# Changing a minibinder against a helix-turn-helix transcriptional regulator

The target is a helix-turn-helix transcriptional regulator from Enterobacterales.

Target sequence: MKILIIDECFYTRSGVNTYLNNSSCLNLMDVPTVKQATVAIHQFDPEVIIVNLTQYCRYGGHCPLLAQFLSCCLRAKVYIYLDASYPFSETPIPLTDSVSILAKRHLPELLQRLSSVSDEDISKPQSPYPASLFSPQEHKVMCYWMMEMPNYRIARKLNISDSTVYSHKRHITEKIKVRNRLELCFIYNVFKYLY

Starting binder sequence: MDEEAFDAAVSGMSDEETERAVEAMAARVERAGGSVSPLTERDVRIVFAYARRQRGNVSARIRRLLELIIASPGSAAARRRRRR

Structure prediction before any mutation:
Amino acid sequence: MKILIIDECFYTRSGVNTYLNNSSCLNLMDVPTVKQATVAIHQFDPEVIIVNLTQYCRYGGHCPLLAQFLSCCLRAKVYIYLDASYPFSETPIPLTDSVSILAKRHLPELLQRLSSVSDEDISKPQSPYPASLFSPQEHKVMCYWMMEMPNYRIARKLNISDSTVYSHKRHITEKIKVRNRLELCFIYNVFKYLY
Amino acid sequence: MDEEAFDAAVSGMSDEETERAVEAMAARVERAGGSVSPLTERDVRIVFAYARRQRGNVSARIRRLLELIIASPGSAAARRRRRR
Repeated sequence: MKILIIDECFYTRSGVNTYLNNSSCLNLMDVPTVKQATVAIHQFDPEVIIVNLTQYCRYGGHCPLLAQFLSCCLRAKVYIYLDASYPFSETPIPLTDSVSILAKRHLPELLQRLSSVSDEDISKPQSPYPASLFSPQEHKVMCYWMMEMPNYRIARKLNISDSTVYSHKRHITEKIKVRNRLELCFIYNVFKYLY
Repeated sequence: MDEEAFDAAVSGMSDEETERAVEAMAARVERAGGSVSPLTERDVRIVFAYARRQRGNVSARIRRLLELIIASPGSAAARRRRRR
């Protein structure tokens, strides 16, 4: 199984590589940046990608480099980890059929799973969350919400009731286990390139 | 991977000396409540070199030390704390 590891921090990248390097069925490559990862994906064709995207969650605005990187990941199972308090889940939260997100503090549990599984097991991931986590209405609500639009204005824009907007916001937060708008804003900077 | 950085960290150390150093580091981290802040960058390189030499034949204690290093928040911030 081919695994690509991406983290600007030498010690984290080296630690992950060292942890996984004890398995004879794993073929590892590591690079420090998303830019180098885009090139490495074409050459290495990884089945699994483990990537630190914390800095991109803090960066606002359009990021063509991140968008390009995520578009290159379509053939891989992607685990995004964040050096942050979010997510609070002990298991990876699926964002799509092939992309999941976890906190760095839970990275060892993922590494334990990857070091003990065969290529066949990884190539057949079982996810309870399909690629389309959000309905088209939920996606629109989320976009307006990120623009800080109040519920009554979202309701007018979408020709739905205020209570329906509130219900959509609740479903969004439950699906990705955000506790507030700030956590949603944090992950949305990456998430927006997945839909 | 830069294997030379890991080999350099343990240059002149026997396997027994390296193991003793790593066990002492594990003990320090355990006394610090699982925090890796007592470890220097050189200490971490020694841990990685040892683990690579053992090829998965490390004790549960040392495997836990690796896990704590990997899970530690902000490696740049962690380096600053270790240097201070």

Every structure and every change in binding described here comes from computer prediction, not from laboratory measurement.

## E67R

The binder's E67, in helix 4, hydrogen-bonds to the target's Y19 and Q112 and rests against Y19 and P108. In the prediction, E67R seems to hurt binding badly.

Arginine keeps the Y19 and P108 contacts and forms a salt bridge with the target's E109, but the Q112 bond disappears, as does a bond from the binder's R52 to the target's N17. Glutamate's shorter, hydrogen-bond-accepting side chain probably fits better here. The starting design remains the working design.

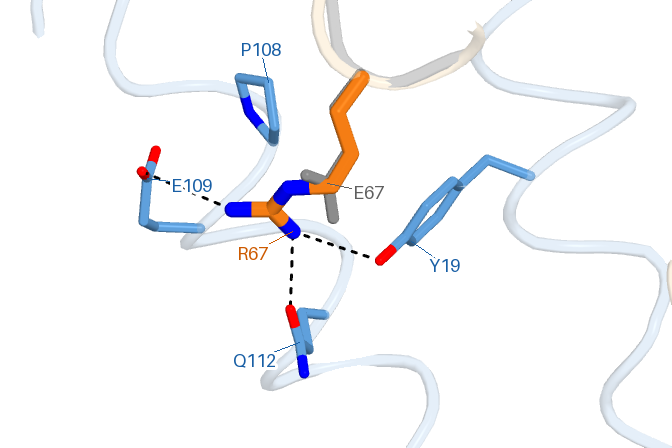
E67R with the target's Y19, P108, E109 and Q112; in close-ups the old side chain is gray, the new one orange and target residues blue. The close-ups each come from a single predicted structure, whose polar contacts are dashed; the text counts only contacts that most of the models share.

## R63P

The binder's R63, also in helix 4, only grazes the target's Y19 and N22. When R63P is introduced, the predicted complex is weaker.

Proline still brushes Y19, and the binder's L66 gains contact with the target's T18 and Y19. The likely cost lies in the backbone: proline lacks an amide hydrogen and may distort this interface helix. The change is dropped.

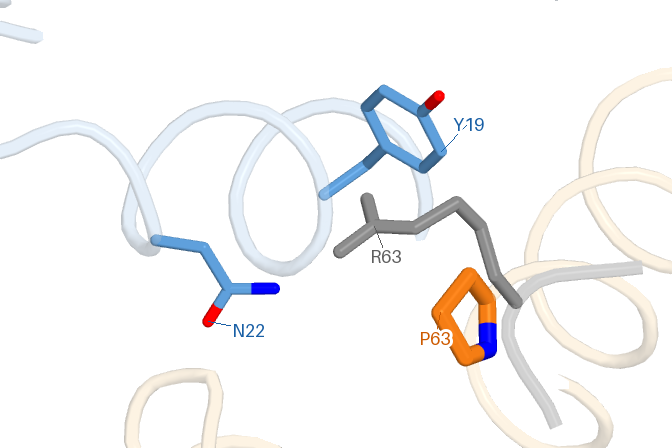
R63P with the target's Y19 and N22.

## S72A

The binder's S72, in the loop after helix 4, hydrogen-bonds through its backbone to the target's K104. With S72A, the modelled hold on the target is tighter.

The backbone bond survives, and the binder's R63 settles against the target's Y19. The hydroxyl appears dispensable, although the contacts do not clearly explain the gain. S72A enters the working design.

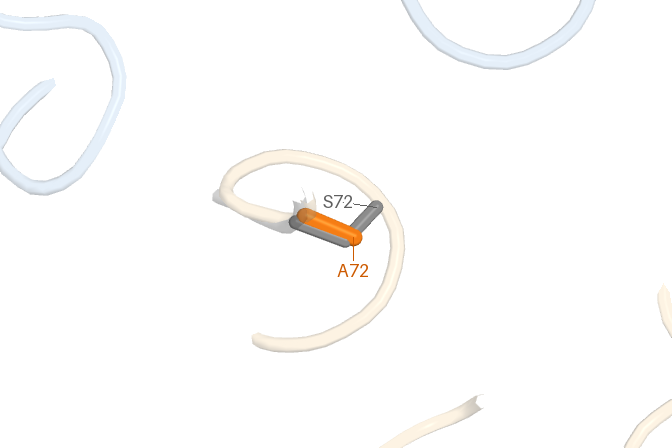
S72A, with no target residue close enough to be drawn.

## G56W

The binder's G56 lies in the loop after helix 3, at the fringe of the target's N21 and N22. Once G56W is made, the binder is expected to grip far more loosely than the working design.

Tryptophan reaches the target's T18 and N22, but the binder's R52 loses N17 and T18 on the target, and the binder's M1 also loses N17. The bulky ring probably displaces useful contacts, and the loop may need glycine's flexibility. G56 stays.

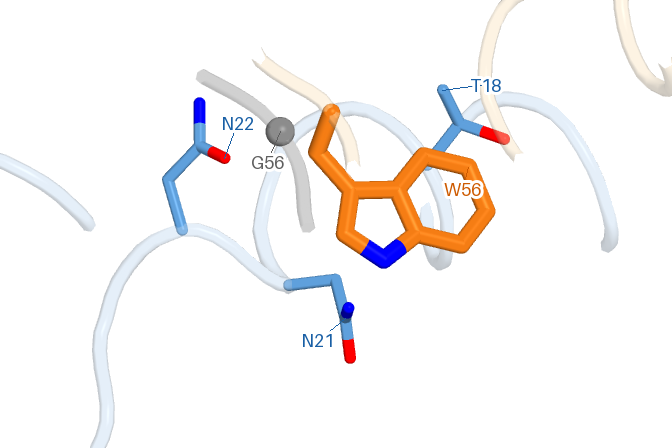
G56W with the target's T18, N21 and N22.

## F6M + F48H + I70V

The binder's F6, in helix 1, touches the target's F10 and S14, while F48, in helix 3, covers the target's Y11, S14 and G15. The binder's I70, in helix 4, nestles among the target's G15, V16, Y19, L107 and L111. Together, the changes seem very damaging to predicted binding.

The mutant cannot be placed reliably on the target, so its contacts are unknown. Each change plausibly weakens hydrophobic packing, but none can be singled out, and none is kept.

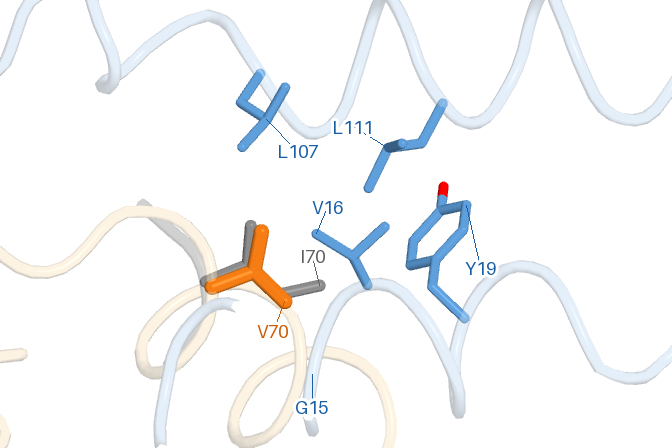
I70V, one of the combined changes, with the target's G15, V16, Y19, L107 and L111.

## A8L

The binder's A8, in helix 1, has no consistent contact with the target. With A8L, the predicted complex is about as tight as before.

Leucine finds no partner either, which presumably explains why its extra bulk matters little. The working design keeps A8.

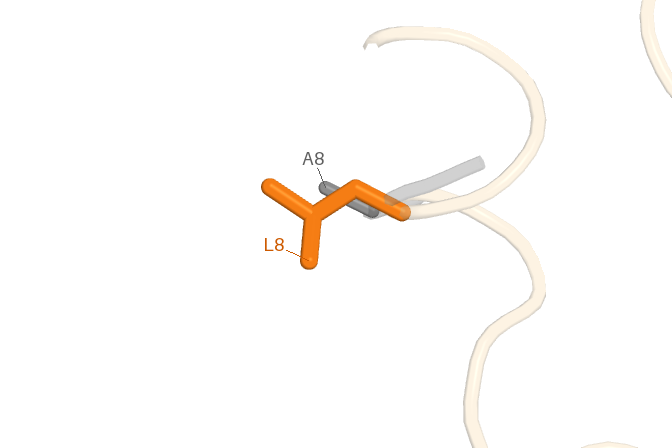
A8L, with no target residue near enough to be shown.

## L66E

The binder's L66, in helix 4, sits lightly against the target's T18 and Y19. L66E makes the modelled hold much looser.

Glutamate touches these residues just as lightly, but the binder's F48 loses the target's Y11, and R52 loses its bond to the target's N17. A charge beside the hydrophobic patch is probably costly to shield from water and may shift the binder. L66 is retained.

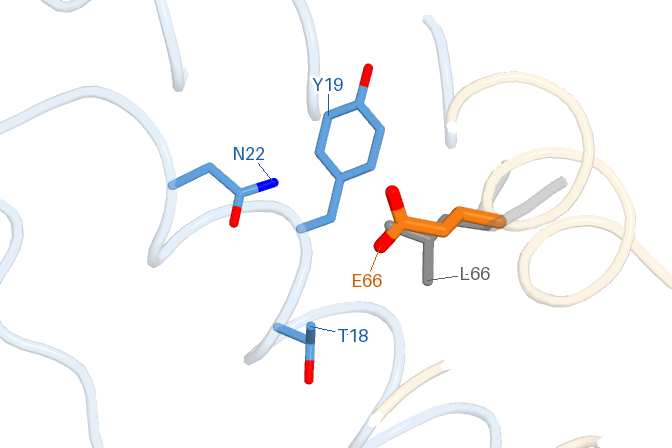
L66E with the target's T18, Y19 and N22.

## R55S

The binder's R55, in the loop after helix 3, skims the target's N21 and N22. After R55S, the expected grip is much like the working design's.

Serine keeps only a faint contact with N22, suggesting that arginine's length and charge contribute little here. The change is not carried forward.

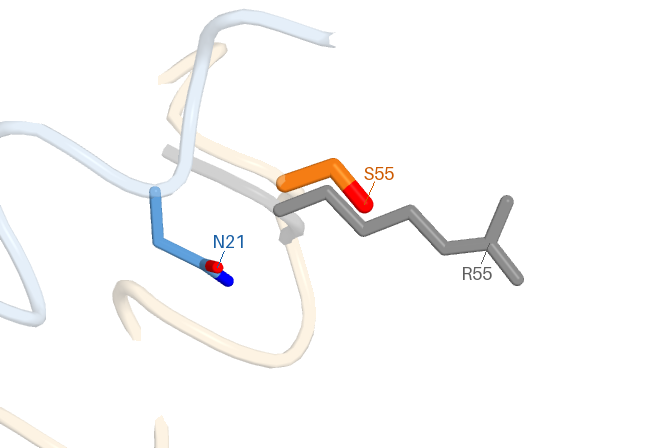
R55S with the target's N21.

## E41A

The binder's E41, in helix 3, lies against the target's Y11 and hydrogen-bonds to it. E41A seems not to matter for predicted binding.

Alanine loses the bond and hardly reaches the ring. That bond is apparently worth little, perhaps because water can replace it. E41 stays in the working design.

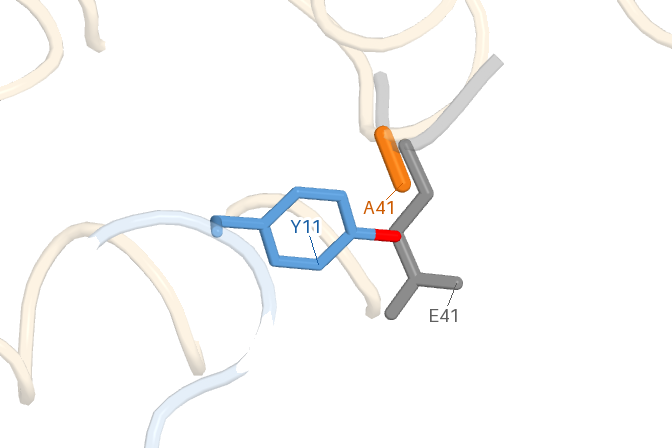
E41A with the target's Y11.

## M1S

The binder's M1, at its N-terminus, touches the target's S14 and N17. When M1S is introduced, the predicted complex is essentially no different in strength.

Serine makes no lasting contact. Elsewhere the binder's R45 gains a hydrogen bond to the target's Y11, R52 loses its bond to the target's N17, and the binder's D2 nears the target's like-charged D30. These shifts may cancel, or each may be minor. M1 is kept.

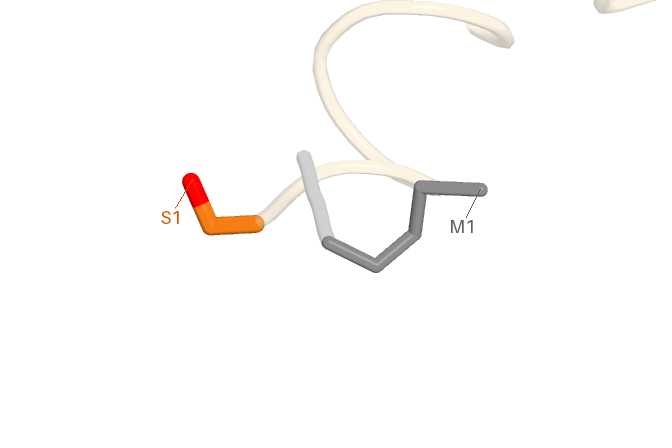
M1S, with the old binder laid onto the new pose and no target residue close enough to be drawn.

## G74S

The binder's G74, in helix 5, makes a backbone hydrogen bond to the target's D83. G74S tightens the modelled hold.

Serine preserves that bond, adds a side-chain bond to D83 and touches the target's C9. A small hydroxyl-bearing residue likely suits the site because it can donate to the carboxylate without crowding it. G74S joins S72A in the working design.

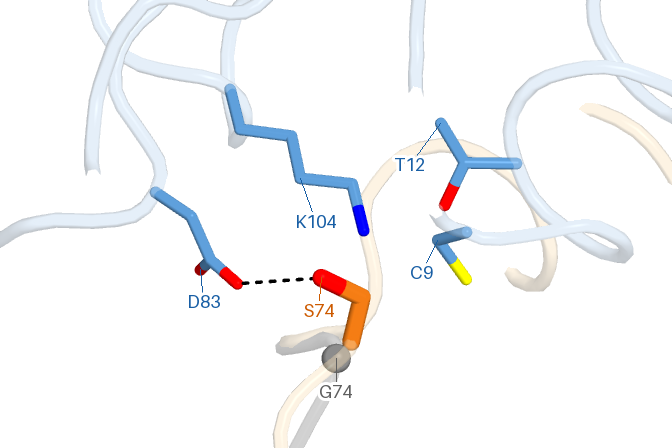
G74S with the target's C9, T12, D83 and K104.

## I70A

The binder's I70 occupies the largely hydrophobic patch formed by the target's G15, V16, Y19, L107 and L111. Once I70A is made, the binder is expected to grip far more loosely than the working design.

No dependable binding arrangement emerges. Alanine is probably too small to fill the space, and because this change comes alone, it shows the importance of position 70 directly. Isoleucine stays.

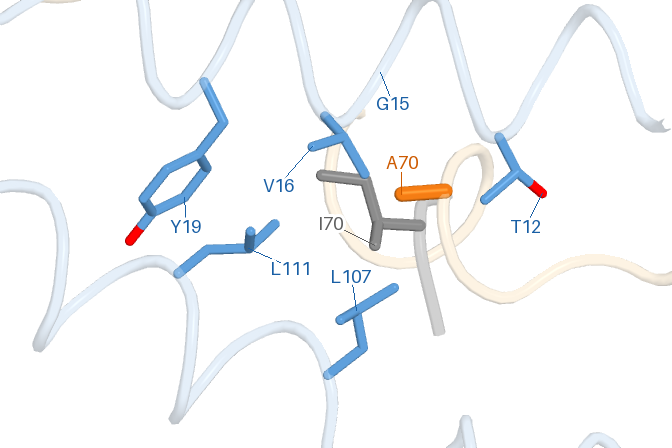
I70A with the target's T12, G15, V16, Y19, L107 and L111.

## A27R + R45F + A77L

The binder's A27 in helix 2 and A77 in helix 5 have no regular target partners, while its R45 in helix 3 touches and hydrogen-bonds to the target's Y11. In the prediction, this combination seems to help binding.

The new F45 lies against the target's F10 and Y11, L77 also reaches Y11, and R27 stays off the interface. The binder's F6, V44 and R63 lose contact with the target's S14, Y11 and Y19, respectively. Better hydrophobic cover for the aromatic pair is a plausible reason, but no single change can take the credit. All three enter the working design.

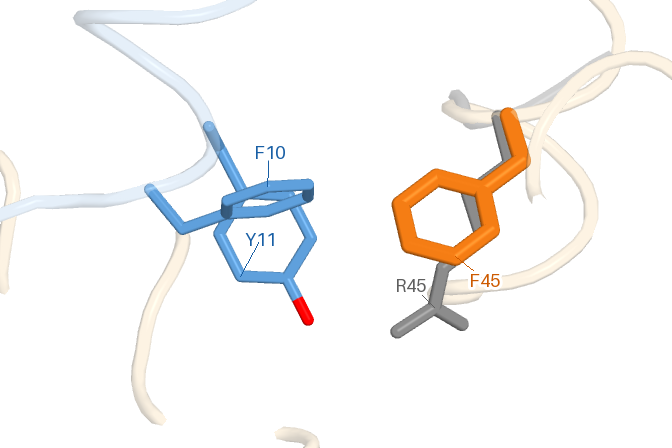
R45F, one of the combined changes, with the target's F10 and Y11.

## E41D

In the working design, the binder's E41 still touches and hydrogen-bonds to the target's Y11. With E41D, the predicted complex is about equally tight.

The shorter aspartate keeps both interactions, and the binder's V44 regains Y11. As with alanine, the result suggests a tolerant position. The change is not adopted.

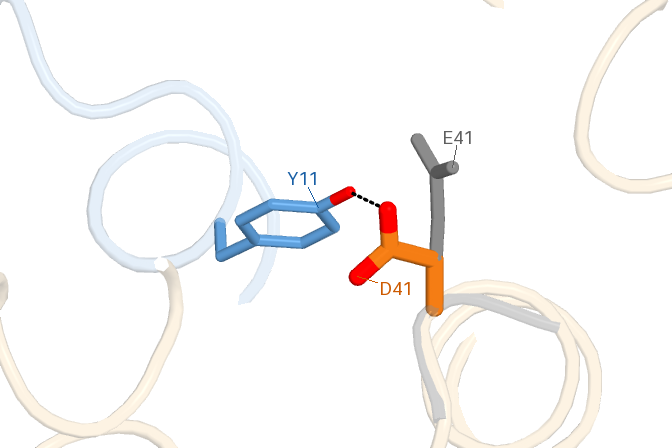
E41D with the target's Y11.

## E41D + Q54R + R55G

The binder's E41 bonds to the target's Y11. The binder's Q54, in helix 3, is off the interface, and its R55 just brushes the target's N22. These changes leave the modelled hold neither noticeably tighter nor looser.

D41 keeps the Y11 bond, R54 finds no partner, and G55 remains marginally near N22. With the contacts so similar, there is probably little to gain or lose. The working design is unchanged.

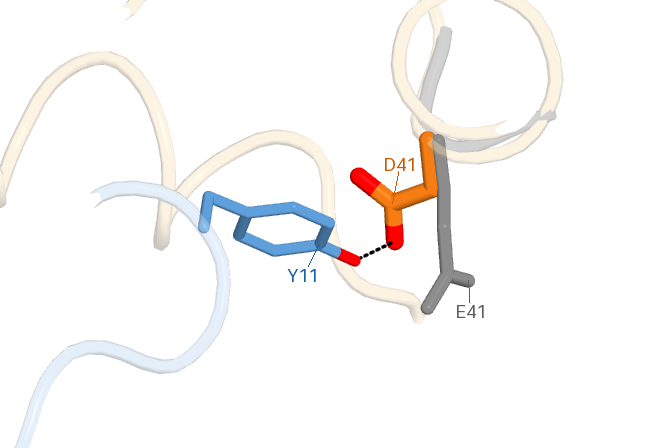
E41D, one of the combined changes, with the target's Y11.

## I70K

The binder's I70 remains seated among the target's G15, V16, Y19, L107 and L111. After I70K, the expected grip is far looser than the working design's.

This mutant has no trustworthy placement on the target. Lysine would presumably bring a charge into a greasy site while lacking isoleucine's branched shape. Together with I70A, this suggests that both size and hydrophobicity matter. I70K is discarded.

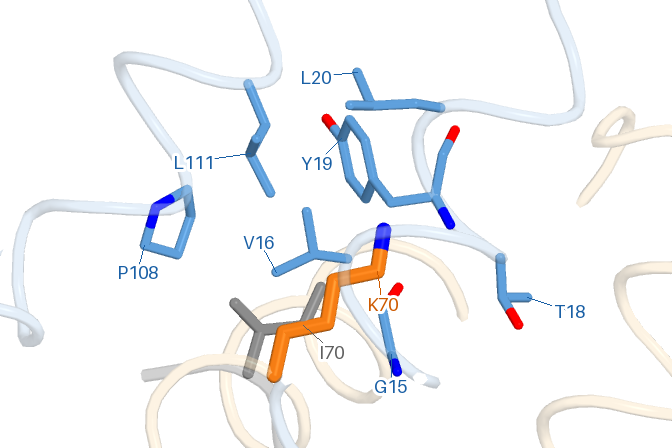
I70K laid onto the earlier design's pose, with the target's G15, V16, T18, Y19, L20, P108 and L111.

## The final design

The best design carries A27R + R45F + S72A + G74S + A77L and is predicted to bind far better than the starting design, with a confidently modelled interface.

Final binder sequence: MDEEAFDAAVSGMSDEETERAVEAMARRVERAGGSVSPLTERDVFIVFAYARRQRGNVSARIRRLLELIIAAPSSALARRRRRR

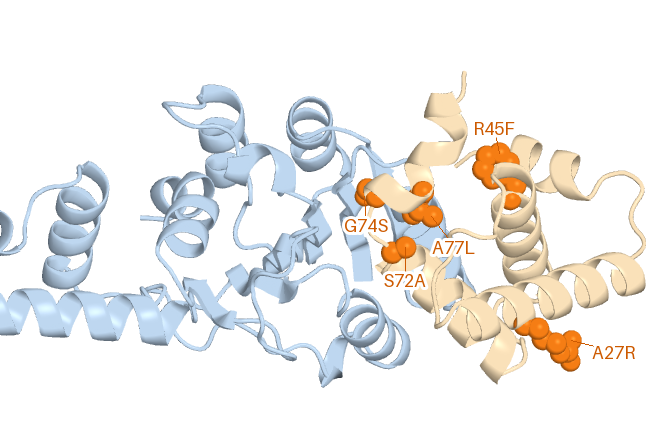
The whole final complex, with the target pale blue, the binder pale orange and the side chains that differ from the start as orange spheres.

## What this target wants from a binder

The predictions favor a hydrophobic anchor at binder position 70, where isoleucine fills the target's patch around V16, Y19, L107 and L111. Beside it they prefer leucine at 66 and glutamate at 67, the latter bonding to the target's Y19 and Q112.

Around the target's F10 and Y11, the favored design supplies aromatic and aliphatic side chains from F6, F45, F48 and L77, although none is tested alone. The predictions also favor alanine at binder position 72, whose backbone meets the target's K104, and serine at 74, bonding to the target's D83 and K104. The binder's R52 bonds to the target's N17 and T18, but is never itself changed.

Binder positions 1, 8, 41, 54 and 55 tolerate the changes tried. The predictions argue against shrinking or charging position 70, adding an acid at 66, reversing the charge at 67, putting proline into helix 4 at 63, or crowding the loop with a large ring at 56.